The target is the catalytic lytic transglycosylase of Alkaliphilus metalliredigens: MKAFTTGILLRYSMVAAIILWAVMREESHYRPDVFSIAGAQGLMQIMPATGEDIANRLRVSYTNADMLNPEKNIRFGTFYLGSMLNMFSGDLDKALAAYNGGPGNVRKWSGTSIGSTPEGFPTSIAFMETRRYITKVRNTYYTYLWLYED

The starting design is a 75-residue minibinder: DIEDLRDEVMELLRREMRPLFRRFVELFYGDSDGPEIAALIAEFGELVEIYERVEASGDTITPDDYREAIRRLRR

Folding the sequences together gives this model.
């Protein structure tokens, strides 16, 4: 019983880690010092305003330079992705779309007739970049899952 | 032959990447160590570079490309 339960919890943690690694690959290709043209920073491409909001929620100090630190960047990005998953009831497509394109836009897209179903949501996304992002992250996730699982 | 080399690269990649996923979970959900997390990300990034070189090359990949990947993975 306990060994079986422990094995299940470890597998969930590994799946979560694989999702994070897939996001990092698409955001920065694992380079801790990248900046986007819009000002997103580091491994998980944290926007400065998002970083400040996360720091307030976590009750930690924050400067923009903190997002060049790999551990801090990953913790902030993990918190943000977790927030998106929670906001969208565990729907990974919506959480990824919200991570890249903003949760307000995802609420708008999800409210359409087509976007209200899991099968239709990807086509309801108005931003071409966000559609490509979800596809790339999912492909990377399945590749890494395949590499991990045997 | 080229299929054998590809299979060896993939086997080596799985063998090297699997412990990194596990180690990341241990560090990140346990007593984290910032410098150790940074080193792990760098090591993983190197492995992903090897993977992407051999998978993204498509029709242009050669047996020597696989042999180079094997050499890097066995260092």
């Amino acid at each position: 019983m306990k060994a079986f339960t422990t094995g299940i919890l470890l597998r969930y943690s590994m799946v979560a880690a694989i999702i994070l690694w897939a996001v990092m690959r698409e955001e920065s290709h694992y380079r801790p010092d990248v900046f986007s043209i819009a000002g997103a920073q580091g491994l998980m491409q944290i926007m400065p305003a998002t970083g400040e909001d996360i720091a307030n929620r976590l009750r930690v100090s924050y400067t923009n330079a903190d997002m060049l630190n790999p551990e801090k960047n990953i913790r902030f990005g993990t918190f943000y992705l977790g927030s998106m998953l929670n906001m969208f009831s565990g729907d990974l497509d919506k959480a990824l779309a919200a991570y890249n394109g903003g949760p307000g836009n995802v609420r708008k897209w999800s409210g359409t007739s087509i976007g209200s179903t899991p099968e239709g949501f990807p086509t309801s996304i108005a931003f071409m970049e966000t559609r490509r992002y979800i596809t790339k992250v999912r492909n990377t996730y399945y590749t890494y899952l395949w590499l991990y699982e045997d | 032959d080229i299929e054998d080399l590809r299979d060896e690269v993939m086997e080596l990649l799985r063998r090297e990447m699997r412990p990194l996923f596990r180690r990341f979970v241990e560090l990140f959900y346990g007593d984290s160590d910032g410098p150790e997390i940074a080193a792990l990300i760098a090591e993983f990034g190197e492995l992903v570079e090897i993977y992407e070189r051999v998978e993204a090359s498509g029709d242009t990949i050669t047996p020597d490309d696989y042999r180079e990947a094997i050499r890097r993975l066995r260092r």

Every structure and binding outcome here comes from prediction, and none from measurement.

The site is mostly helical. At its center is target W21, with M14, A17, Y30, I74, Y144 and Y148 extending a largely nonpolar surface. Target R25, E71, R75 and D150 supply charges. The binder's first helix lays F21, F24 and F28 across this site, its second adds I41, F44 and V48, and the connecting loop contributes S32. Each trial mutates the best binder so far, called the incumbent.

In trial 1, the binder is altered by G34H, I41F and G45L, all in the second helix. Its predicted grip is thereby greatly loosened. In the incumbent, the G34 backbone hydrogen-bonds to target E71, I41 nestles against target M24, L43 and I74, and G45 grazes target Y30. Every replacement adds bulk, so crowding is plausible, but the mutant cannot be placed reliably enough to tell.

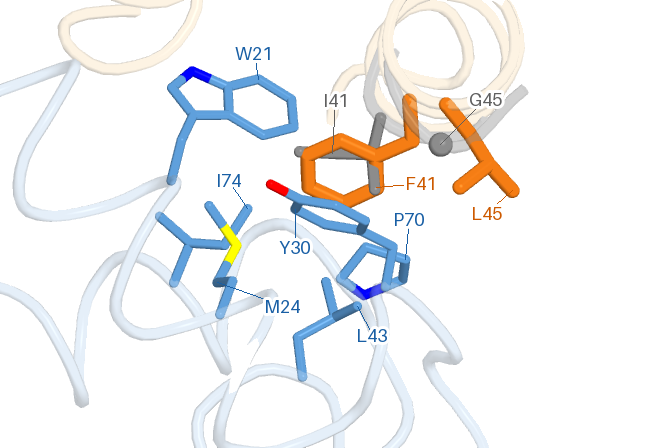
I41F and G45L near target W21, M24, Y30, L43 and I74, with old side chains gray, new ones orange and target residues blue. Here and below, any dashes link polar atoms that lie close in one sampled model; the text counts only contacts that most of the models share.

With Y51F in trial 2, the binder's predicted hold is essentially unchanged, and the incumbent stays. Either ring rests on target T143 from the second helix, suggesting that the hydroxyl is dispensable. New hydrogen bonds from binder R14 and R22 bring no clear gain.

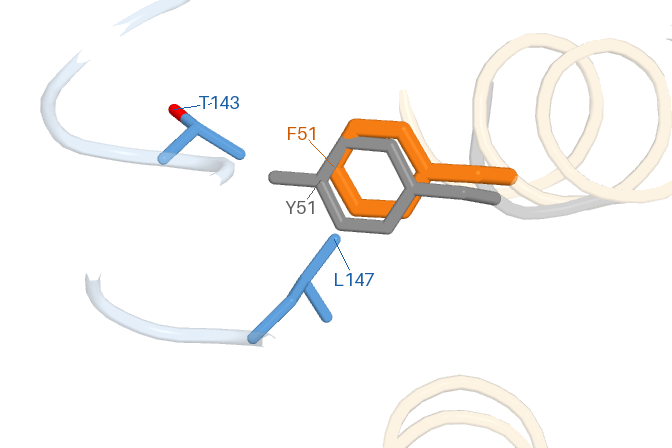
Y51F beside target T143 and L147.

Trial 3 enters R14K in the first helix, and the predicted effect is neutral for binding. Lysine lies against target W146 and L147 as arginine does, and also reaches D150. Either long, positive side chain seems to serve, and R14 is retained.

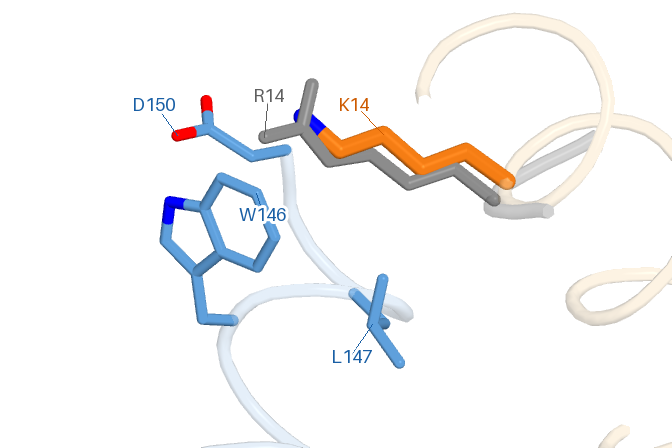
R14K beside target W146, L147 and D150.

In trial 4, the binder is altered by R18K, F24M and L40I. Its modelled grip stays about as it was. Position 18 gives up its salt bridge to target D150 and its hydrogen bond to the Y148 backbone. Binder M24 keeps only target W21 of the phenylalanine's partners, and I40 leaves that tryptophan. The binder also shifts, bringing its F28 onto target A17 and L20 and letting its Y29 hydrogen-bond to target S13, which may offset the losses. Nothing is carried forward.

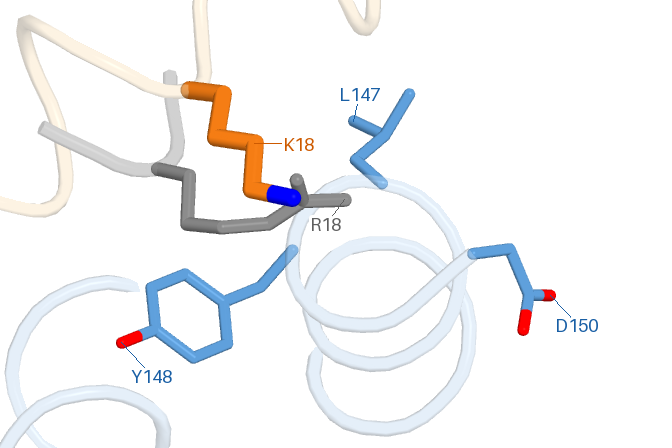
R18K near target L147, Y148 and D150.

With F21S in trial 5, the predicted hold loosens. Binder F21 sits centrally, among target I18, W21, Y144 and Y148. Serine probably leaves much of that space empty, although the mutant has no dependable structure to confirm it.

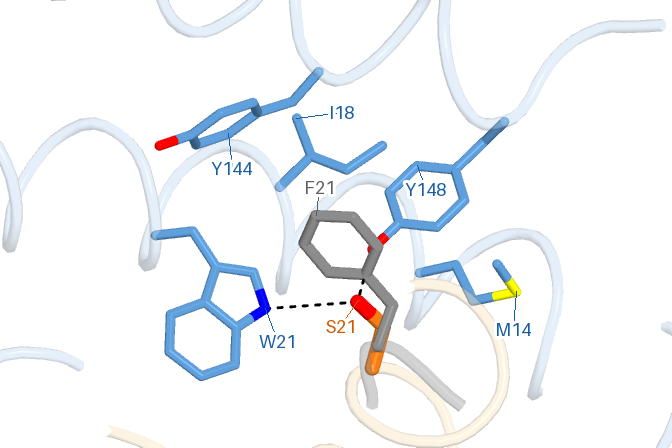
F21S among target M14, I18, W21, Y144 and Y148.

Trial 6 enters R18E, F24Y and I37V, with a predicted effect that is strongly unfavorable. Glutamate puts a negative charge where arginine pairs with target D150, tyrosine adds a hydroxyl to a ring lying on target A17, W21 and I74, and valine shortens the side chain beside target E71. Any of these might hurt, and the mutant's placement is too uncertain to separate them.

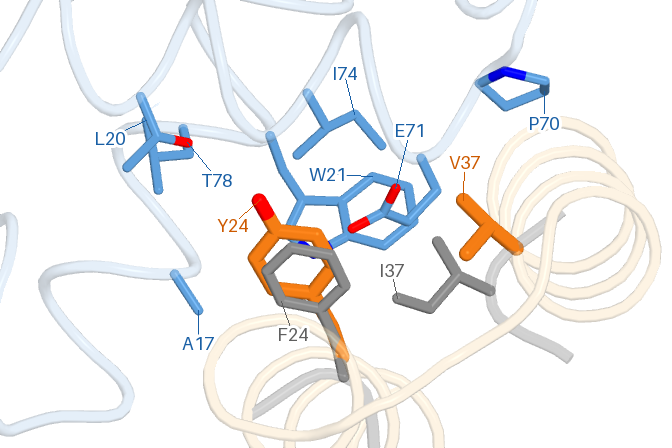
F24Y and I37V near target A17, W21, E71 and I74.

In trial 7, the binder is altered by E16K. Its predicted grip is thereby tightened, and this design becomes the incumbent. Neither residue at this first-helix position makes lasting contact with the target, so the contacts do not explain the gain.

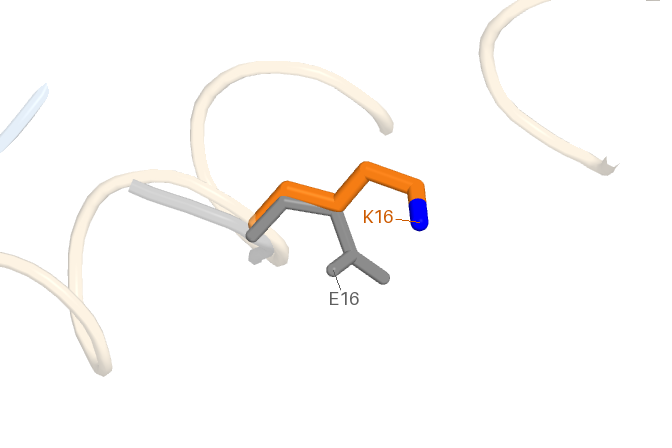
E16K, with no target residue close enough to be drawn.

With F21T, F44H and V48I in trial 8, the predicted hold tightens, and all three join K16 in the incumbent. Binder T21 gives up target I18 and Y144 but still touches M14, W21 and Y148, and now hydrogen-bonds to W21 and Y148. From the second helix, H44 keeps a ring against target W21 and Y30 while adding a hydrogen bond to Y148. Binder I48 covers target Y30 and Y144, as valine does. Tryptophan and tyrosine carry polar groups on their rings, and the new residues may succeed by satisfying these while still packing. Unlike the serine of trial 5, threonine has a methyl group and arrives with new neighbors. No single mutation can take the credit.

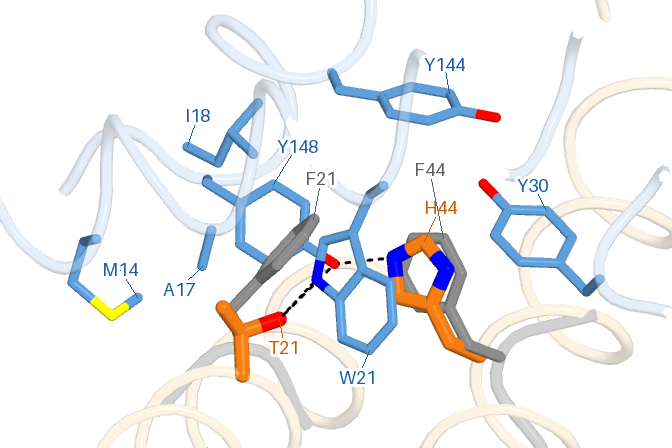
F21T and F44H among target M14, W21, Y30, Y144 and Y148.

Trial 9 enters F28Y, and the computed effect is strongly unfavorable for binding. The ring, late in the first helix, still lies on target I74, R75 and T78, but the backbone hydrogen bond to R75 disappears, and binder F24 loses target A17. Making room for the hydroxyl may nudge this part of the helix out of position.

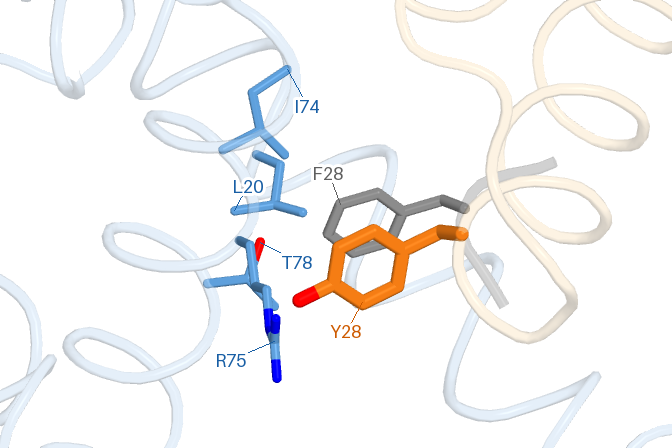
F28Y beside target L20, I74, R75 and T78.

In trial 10, the binder is altered by T21F, G34A and I48V. Its predicted grip is much weakened. Phenylalanine regains target I18 but forfeits threonine's hydrogen bonds to W21 and Y148. Binder A34 only brushes target N69 and E71, while V48 keeps the same partners as isoleucine. The lost central bonds are a plausible cause, although a cost of replacing G34 cannot be excluded.

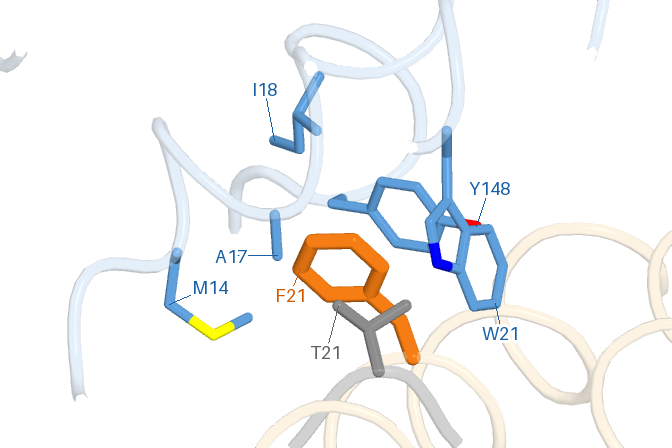
T21F among target M14, I18, W21 and Y148.

With R18Y, T21K and F28L in trial 11, the modelled hold loosens sharply. Binder Y18 touches target D150 but lacks arginine's hydrogen bonds to the backbone of Y148 and E149. Binder K21 loses the bonds to target W21 and Y148, and L28 abandons target I74, R75 and T78 for L20. The damage is probably spread along the first helix.

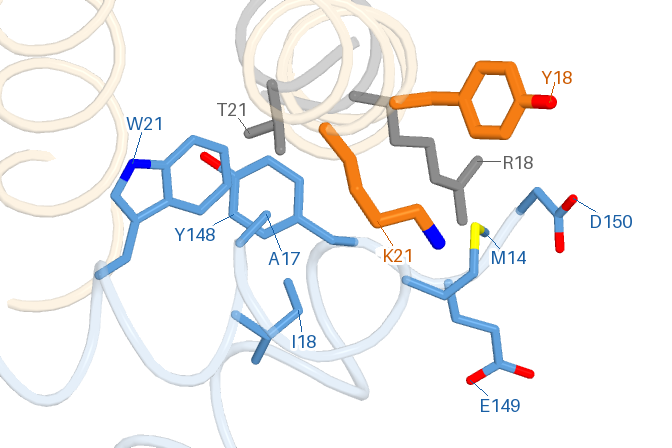
T21K and R18Y near target I18, W21, Y148, E149 and D150.

Trial 12 enters E52G, with a strongly unfavorable effect on predicted binding. This second-helix glutamate forms a salt bridge with target R25, whereas glycine makes no stable contact. The charge pair likely matters, and glycine may also destabilize the helix.

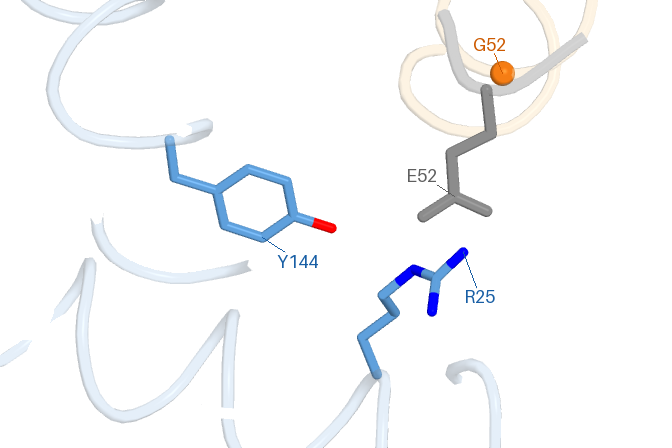
E52G near target R25 and Y144.

In trial 13, the binder is altered by R22Q, F24Q and E52W. Its expected grip is greatly loosened. Position 22 loses only a glancing contact with target M14. Binder Q24 hydrogen-bonds to target W21 and the A17 backbone but no longer reaches I74, and W52 rests on target R25 and T143 without a salt bridge. Binder R18 also lets go of target Y148. The new contacts apparently cannot repay these losses.

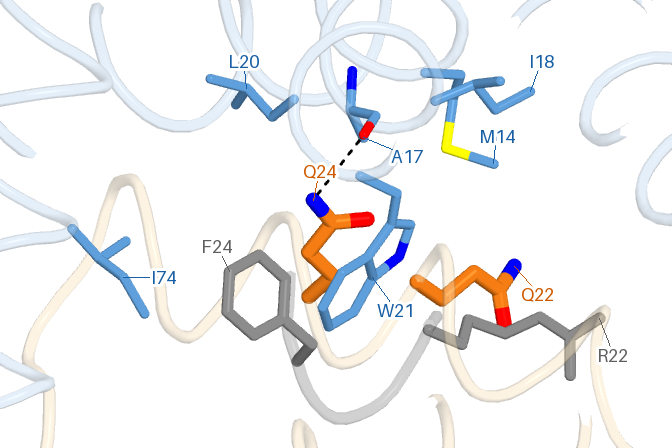
F24Q and R22Q near target M14, A17, W21 and I74.

With F24W in trial 14, the predicted hold becomes far looser. The larger ring keeps target A17, W21 and I74 and adds M24. However, binder T21 loses its packing and hydrogen bond with target W21, and binder R18 loses its bond to the target Y148 backbone. Extra bulk at one position seems to disturb more valuable contacts nearby.

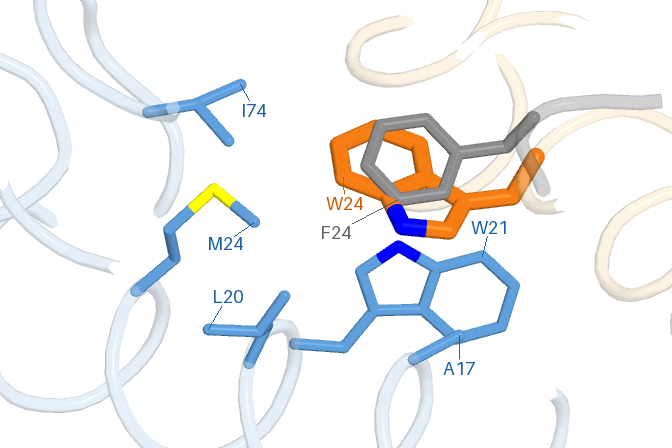
F24W among target A17, W21, M24 and I74.

Trial 15 enters V25Y in the first helix, and the predicted effect is strongly unfavorable. Both side chains touch target S13, so the contacts offer no explanation. The space may simply suit a compact residue.

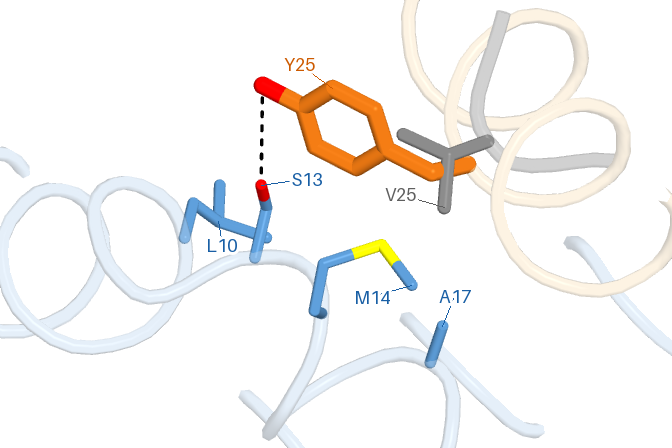
V25Y near target L10, S13, M14 and A17.

In trial 16, the binder is altered by R14I, F24A and L27F. Its computed grip is thereby much loosened. Binder I14 keeps target L147 but loses the hydrogen bond to the E149 backbone, while position 27 remains marginal. Binder A24 retains only target W21, and F28 moves from target R75 toward A17, L20 and W21, perhaps leaving its own seat to fill the gap opened by alanine.

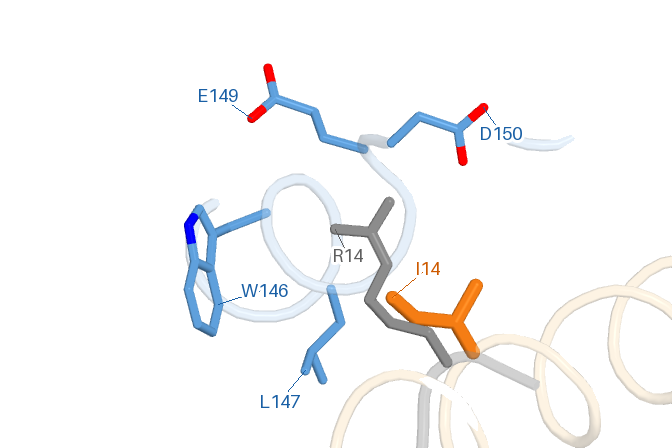
R14I beside target W146, L147, E149 and D150.

With R22E in trial 17, the predicted hold tightens, and the mutation enters the incumbent. Arginine at this first-helix position only skims target M14, whereas glutamate settles against it. Closer packing may help, but no new salt bridge appears at this position and binder R18 loses its bond to the target E149 backbone, so the explanation is incomplete.

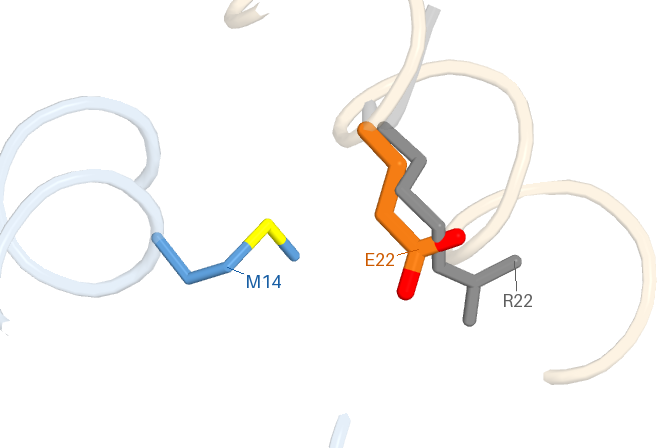
R22E beside target M14.

Trial 18 enters E22H, Y29L and S32A, with a strongly unfavorable effect on modelled binding. Binder H22 still meets target M14, but L29 trades target S13 for a faint touch on L10. In the loop, alanine lacks the hydroxyl with which serine hydrogen-bonds to target E71 and R75. That loss is a reasonable suspect, though it is not tested alone.

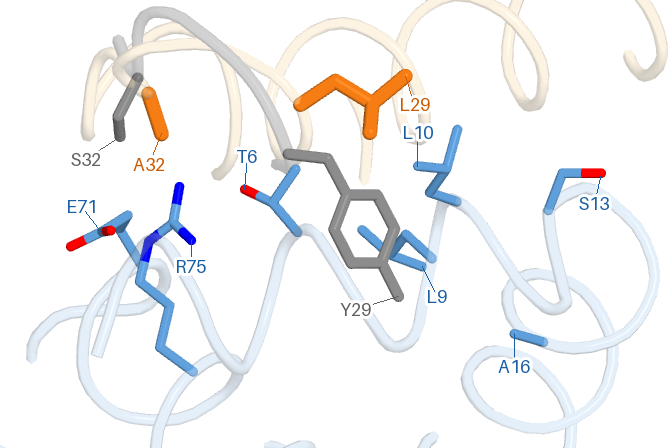
Y29L and S32A near target L10, S13, E71 and R75.

In trial 19, the binder is altered by M17H. Its predicted grip is loosened. This first-helix methionine lies on target L147 and Y148, and its backbone hydrogen-bonds to Y148. Histidine touches target Y144 and L147 instead, and binder T21 also loses its bond to target Y148. A flexible nonpolar chain probably supports the arrangement around that tyrosine better than a polar ring does.

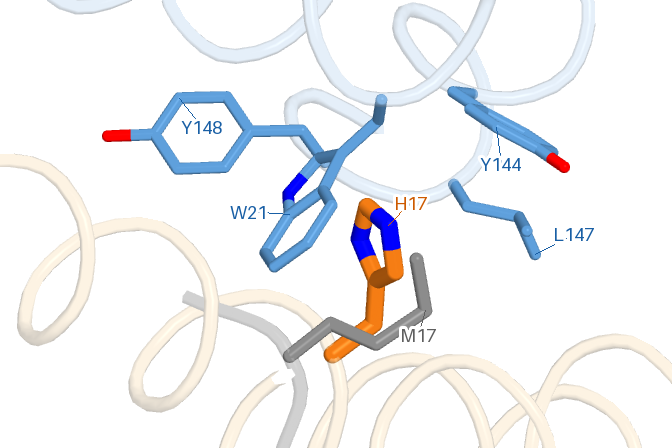
M17H among target W21, Y144, L147 and Y148.

The best design carries E16K, F21T, R22E, F44H and V48I, and is predicted to bind far better than the start, with a confidently modelled interface: DIEDLRDEVMELLRRKMRPLTERFVELFYGDSDGPEIAALIAEHGELIEIYERVEASGDTITPDDYREAIRRLRR

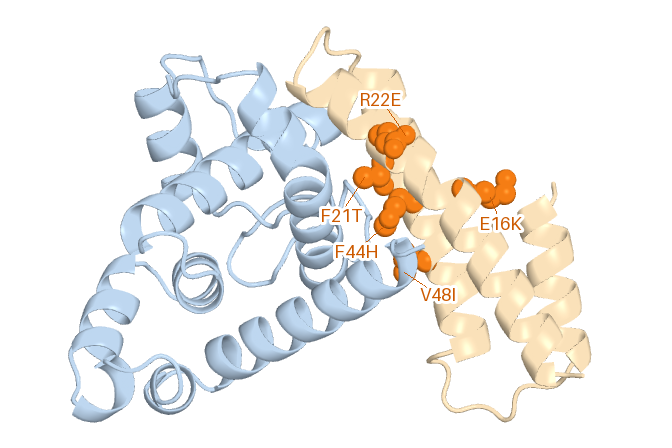
The final complex, with the target pale blue, the binder pale orange and side chains that differ from the start as orange spheres.

The predictions favor a binder that meets the target's aromatic center with both packing and hydrogen bonds. In the final model, binder T21 and H44 each bond to target W21 and Y148, while I48 covers target Y30 and Y144. The evidence supports these three as a set. Around them, the preference is for nonpolar side chains of fitting size: methionine at 17, phenylalanine at 24 and 28, valine at 25 and probably isoleucine at 41.

Toward the edges, the predictions favor binder E52 opposite target R25, glutamate over arginine at 22 and, less certainly, S32 beside target E71 and R75. Lysine at binder position 16 helps for reasons unseen, while 14 accepts arginine or lysine and 51 accepts tyrosine or phenylalanine. The changes to avoid, by these predictions, are larger aromatics at 24, 25 or 28, histidine at 17, serine alone at 21, glycine at 52, and bulk added together at 34, 41 and 45.